Q: The target is a bacterial PadR transcription regulator N-terminal domain-containing protein: MLSKDLTAASTRPLILSFLAKQESYGYDIIKNIQELSNNEIIWKDGTLYPVLKKLCESGLVESEWKTVDGRKRKYYRITKAGLETLESEKLQWQIVNDTLTNMWGNSICFN

The starting design is a 71-residue minibinder: SNLMEELLKKNREDSAAKARELLGMKNELKRMRAQGVSENDPAFKKAEKEYLGGAIELIKMMIVNAKLEAQ

Where do they meet?

A: Two binder helices cover a helical stretch of the target, including L91, Q92, I95 and D98, flanked by target R12 and a loop bearing I108 and F110. All structures and binding changes here are computed, with no measurement to confirm them. Each round alters the template, the best binder so far.

Q: What do L23V, F44Y and E48D do?

A: L23 rests on target L91, F44 on target F110 and E48 on target I108. Predicted binding is essentially unchanged, so the template stays. V23 keeps its partner, while Y44 and D48 lose theirs. New contacts elsewhere may compensate.

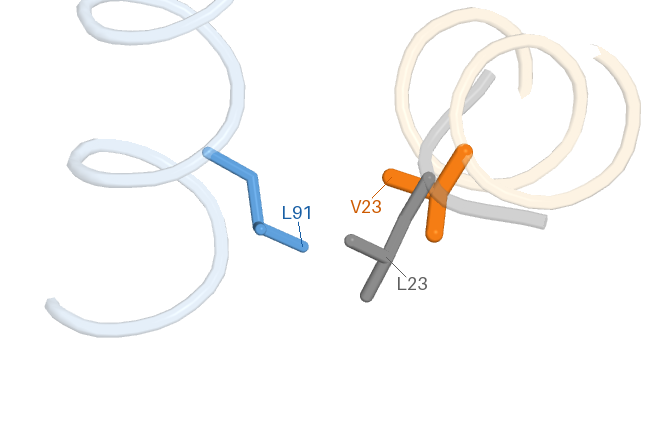
L23V beside target L91, with the old side chain gray, the new one orange and target residues blue. In every panel, a dashed line is a polar contact in that particular model; some don't hold up in repeat predictions, and the text doesn't count them.

Q: And R20M with K30V?

A: R20 grazes target L91, and K30 lies against target F110. The modelled interaction holds level, and neither substitution is kept. Both contacts survive, suggesting that they need no positive charge.

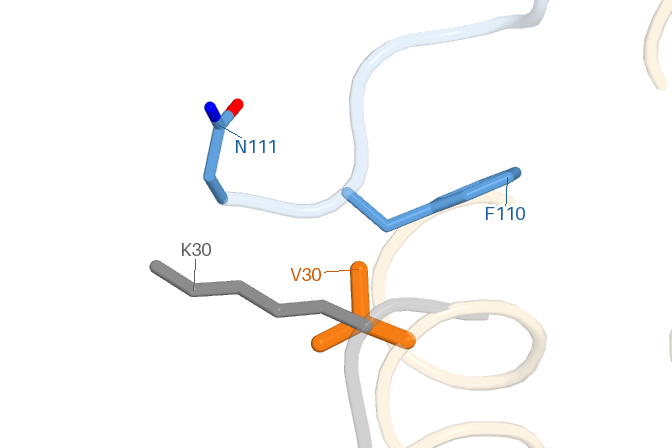
K30V near target F110 and N111.

Q: What about L22V and L29F?

A: The leucines meet target I95 and F110, respectively. The pair is predicted to weaken binding greatly. No reliable bound arrangement emerges, so contacts cannot explain the loss.

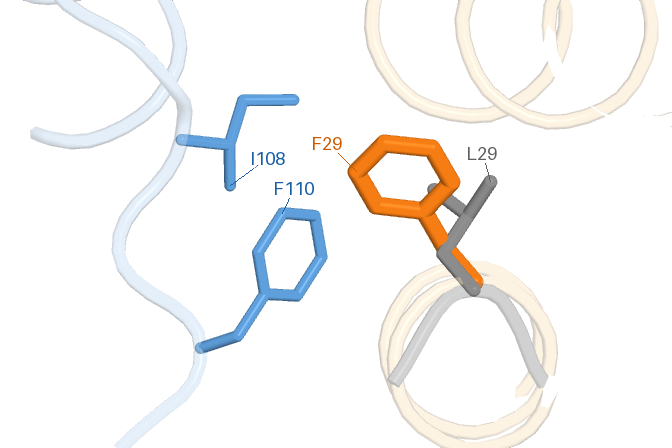
L29F overlaid on the template's pose, with target I108 and F110.

Q: How do N11S and L52Y fare?

A: N11 has no lasting partner, while L52 touches target N102 and I108. This variant is expected to be a stronger binder and becomes the template. Y52 lies against target T99 and N102, polar neighbors that may suit a hydroxyl-bearing ring. S11 stays unengaged, though its contribution cannot be separated.

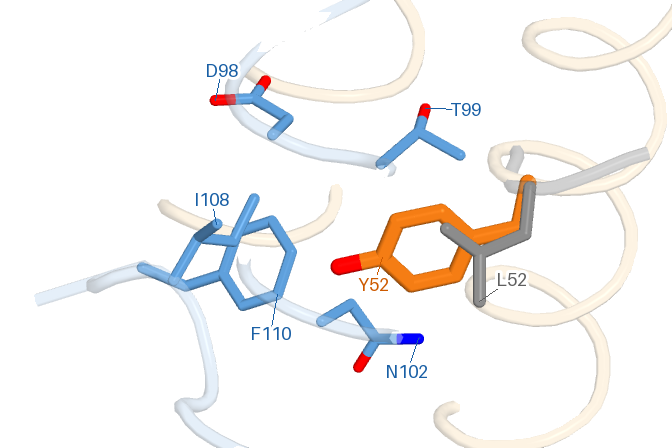
L52Y among target D98, T99, N102, I108 and F110.

Q: What follows from A16V, F44K and I59L?

A: A16 brushes target S88 and Q92, I59 brushes target V96 and T99, and F44 now lacks a steady contact. The combination is computed to be unfavorable. Its placement is uncertain, leaving the cause open.

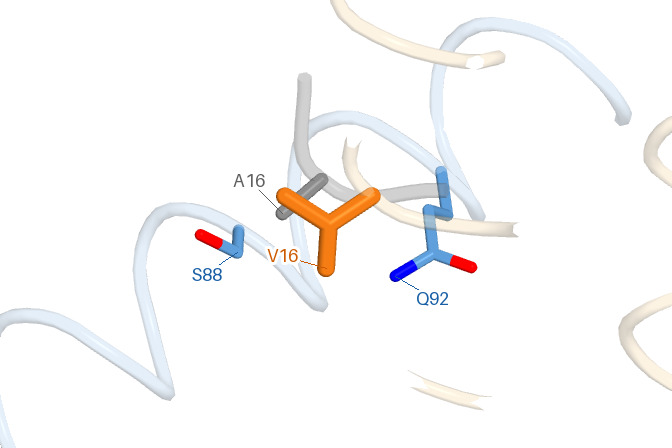
A16V beside target S88 and Q92.

Q: And E48N alone?

A: E48 only skims target F110. The substitution is computed to be neutral and is not retained. N48 has no regular partner, while binder I59 gains packing with target V96 and binder K67 a salt bridge to target D5. The glutamate appears dispensable here.

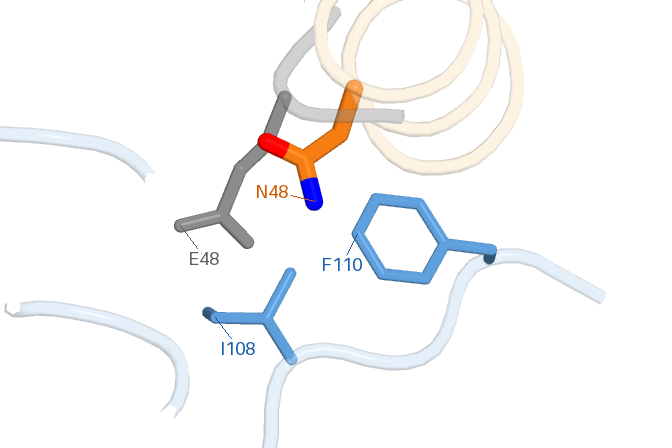
E48N near target I108 and F110.

Q: What happens with A16Q, A19L and L29M?

A: A16 lightly touches target S88 and Q92, A19 sits against target L91 and Q92, and L29 is currently unengaged. The modelled interaction gets much weaker, with no dependable pose. Larger side chains replacing the alanines may crowd the target helix.

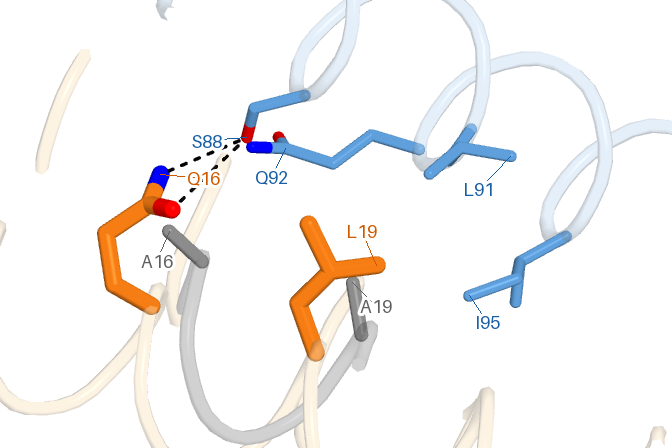
A19L and A16Q facing target S88, L91, Q92 and I95.

Q: How about A16V with K30M and E48M?

A: A16 borders target S88 and Q92, E48 skims target F110, and K30 has no steady partner here. The round is predicted to destabilize the complex, and the pose is unresolved. Both variants containing A16V lose ground, hinting that branched valine fits poorly, but neither isolates it.

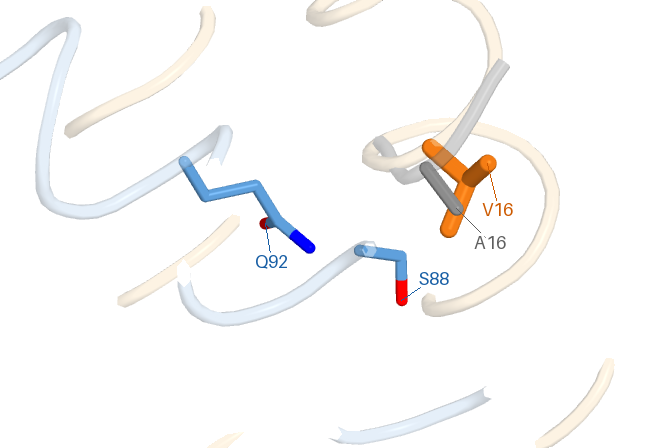
A16V with target S88 and Q92.

Q: What do L22I and K26H do?

A: L22 contacts target I95, and K26 forms a salt bridge with target D98. The variant is expected to be a far weaker binder. No trustworthy structure shows why, though histidine, shorter and mostly uncharged, would probably replace lysine poorly.

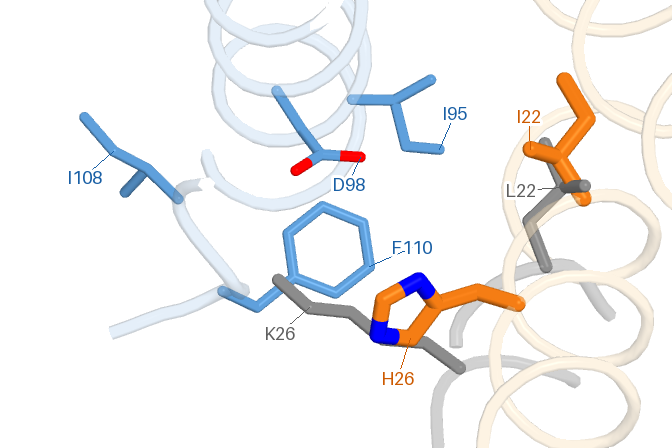
K26H and L22I near target I95, D98, I108 and F110.

Q: And A66F?

A: A66 makes no sustained contact. Its replacement is predicted to strengthen binding greatly and joins the template. F66 reaches target A9, while binder F44 regains target F110 and binder Y52 meets target I108. The large ring plausibly buries nonpolar surface that alanine cannot cover.

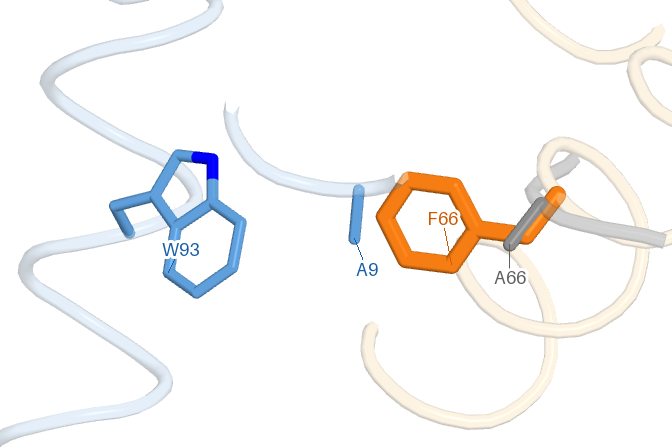
A66F beside target A9 and W93.

Q: What comes of A19Q, E39F and I59F?

A: A19 rests on target L91, I59 on target T99, and E39, in the binder's loop, grazes target I108. The set is computed to be highly unfavorable, without a credible pose. Added bulk at 19 or 59 could push the helices off the target.

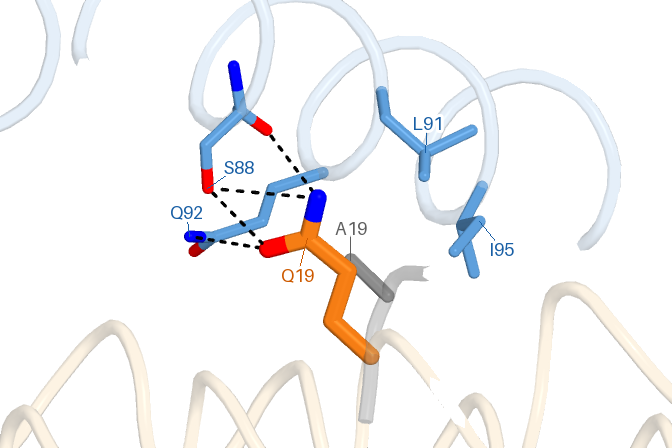
A19Q facing target S88, L91, Q92 and I95.

Q: What if K26H accompanies F44W?

A: K26 pairs with target D98, and both K26 and F44 touch target F110. The modelled interaction gets far weaker. H26 contacts target I108 and F110 but forms no salt bridge, and W44 merely brushes target I108. Binder L29 and K30 also release target F110. These losses probably outweigh a new hydrogen bond from binder Y52 to target D98.

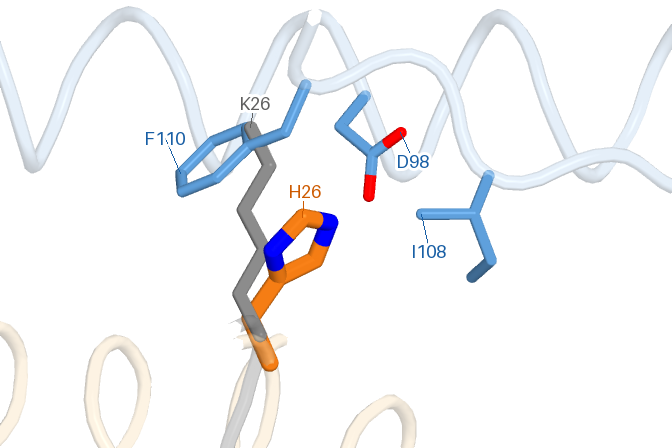
K26H with target D98, I108 and F110.

Q: And R33M with F66K?

A: R33 skims target F110, and F66 covers target A9. This pair is predicted to destabilize the complex severely. K66 still reaches target A9, M33 grazes target I108, and binder F44 loses target F110. Charged lysine likely suits the nonpolar spot poorly, although R33M may share the blame.

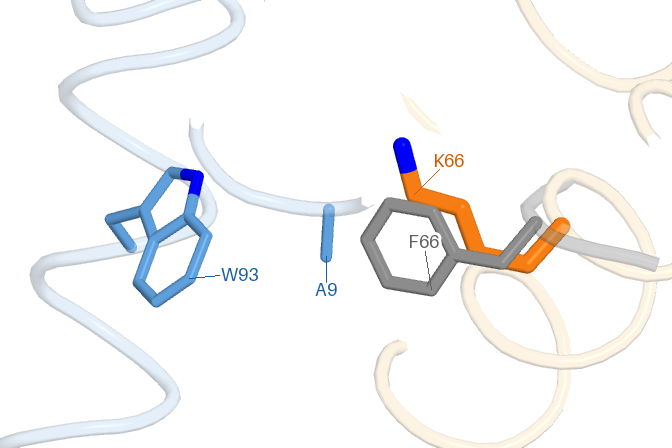
F66K beside target A9 and W93.

Q: How do L29Y and E39T fare?

A: L29 leans on target F110, while E39 just reaches target I108. Expected binding stays about the same, as does the template. Neither new residue holds a contact, and binder K26, K30 and F44 also lose target F110, suggesting that this packing is negotiable.

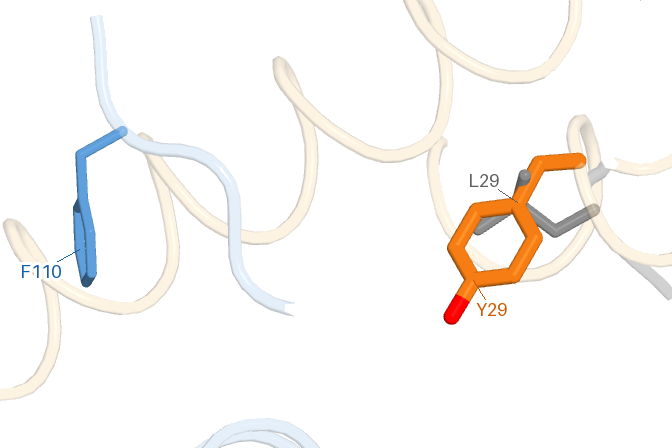
L29Y near target F110.

Q: What does E39V do alone?

A: E39 has only its glancing contact with target I108. Computed binding hardly moves, and the substitution is set aside. V39 has no steady partner and binder Y52 loses target I108, so these contacts seem to matter little.

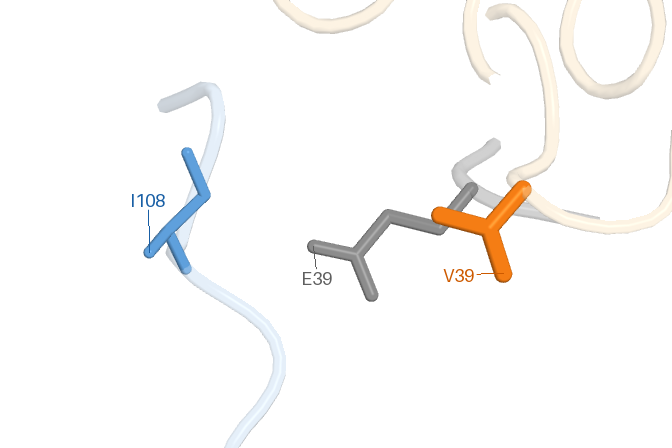
E39V near target I108.

Q: What about A19S, L22M and F44H?

A: The original residues meet target L91, I95 and F110, respectively. The round is predicted to weaken binding sharply. S19 makes only faint contacts, M22 retains target I95, H44 disengages, and binder I59 loses target T99. Polar serine may sit badly against target L91, but no substitution is isolated.

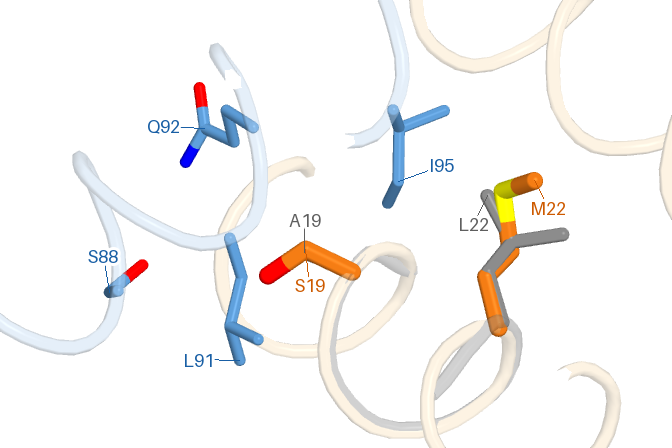
A19S and L22M facing target S88, L91, Q92 and I95.

Q: And A55Q with L58M?

A: A55 lightly touches target I95 and T99, and L58 nestles against target Q92 and I95. The result is expected to be a much weaker binder. With no reliable pose, crowding by glutamine is only a guess.

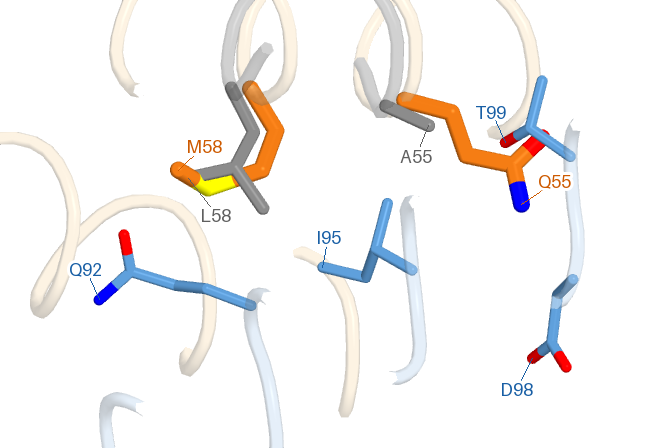
A55Q and L58M among target Q92, I95, D98 and T99.

Q: What does R12K do?

A: Binder R12 lies against target R12 despite their like charges. The substitution is computed to be strongly unfavorable. K12 keeps the same contact, so partners alone do not explain this. Arginine's flat, charge-spreading group can stack on another arginine, which lysine may fail to mimic.

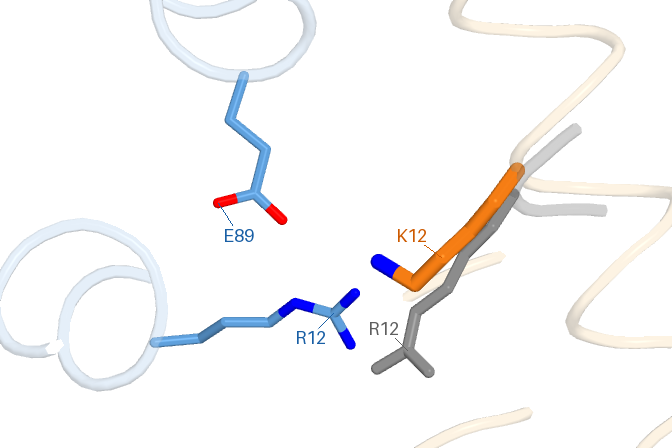
Binder R12K beside target R12 and E89.

Q: What happens with E39V, K49A and I63A together?

A: E39 grazes target I108, while K49 and I63 have no steady partners. The trio is predicted to stabilize the complex and becomes the template. None of the new residues engages the target. Elsewhere, binder R33 hydrogen-bonds to the backbone of target C109 and binder E48 meets target F110, although binder Y52 loses target I108 and binder E5 nears like-charged target E57. The benefit seems indirect and, since E39V alone is neutral, probably requires at least one of the alanines.

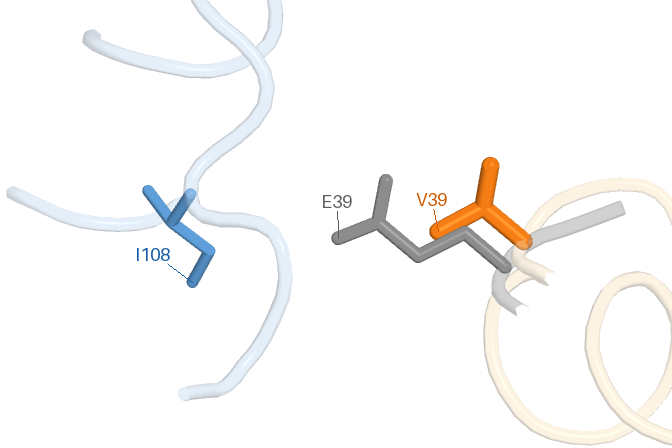
E39V with target I108.

Q: Which design is best overall?

A: The one carrying N11S, E39V, K49A, L52Y, I63A and A66F: SNLMEELLKKSREDSAAKARELLGMKNELKRMRAQGVSVNDPAFKKAEAEYYGGAIELIKMMAVNFKLEAQ

It is expected to be a far stronger binder than the starting design, and its interface is modelled with confidence.

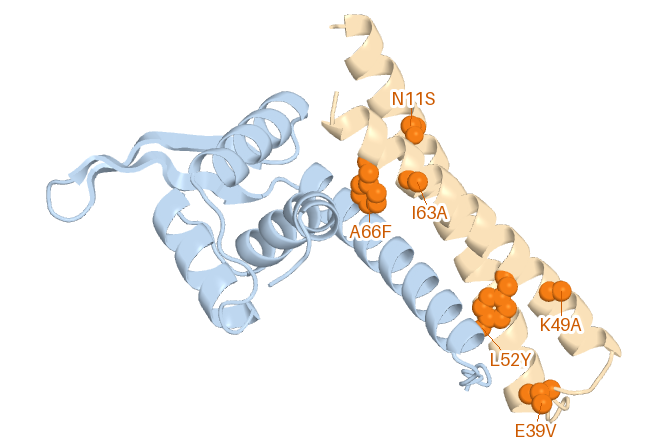
The final complex, with the target pale blue, the binder pale orange and side chains differing from the start as orange spheres.

Q: What does this target want from a binder?

A: The predictions most clearly favor phenylalanine at binder position 66, over target A9, and arginine at 12, against target R12. Along the target helix bearing L91, I95 and V96, they favor small residues at binder 16, 19 and 55, with nonpolar L22, L58, I59 and M62, although that evidence comes from grouped substitutions and modelled contacts.

The favored polar arrangement puts binder S15 with target Q92, binder K26 and Y51 with target D98, and binder Y52 beside target T99 and N102. Packing around target F110 appears more forgiving. The predictions argue against bulk at those alanines, histidine at 26, and lysine at 12 or 66.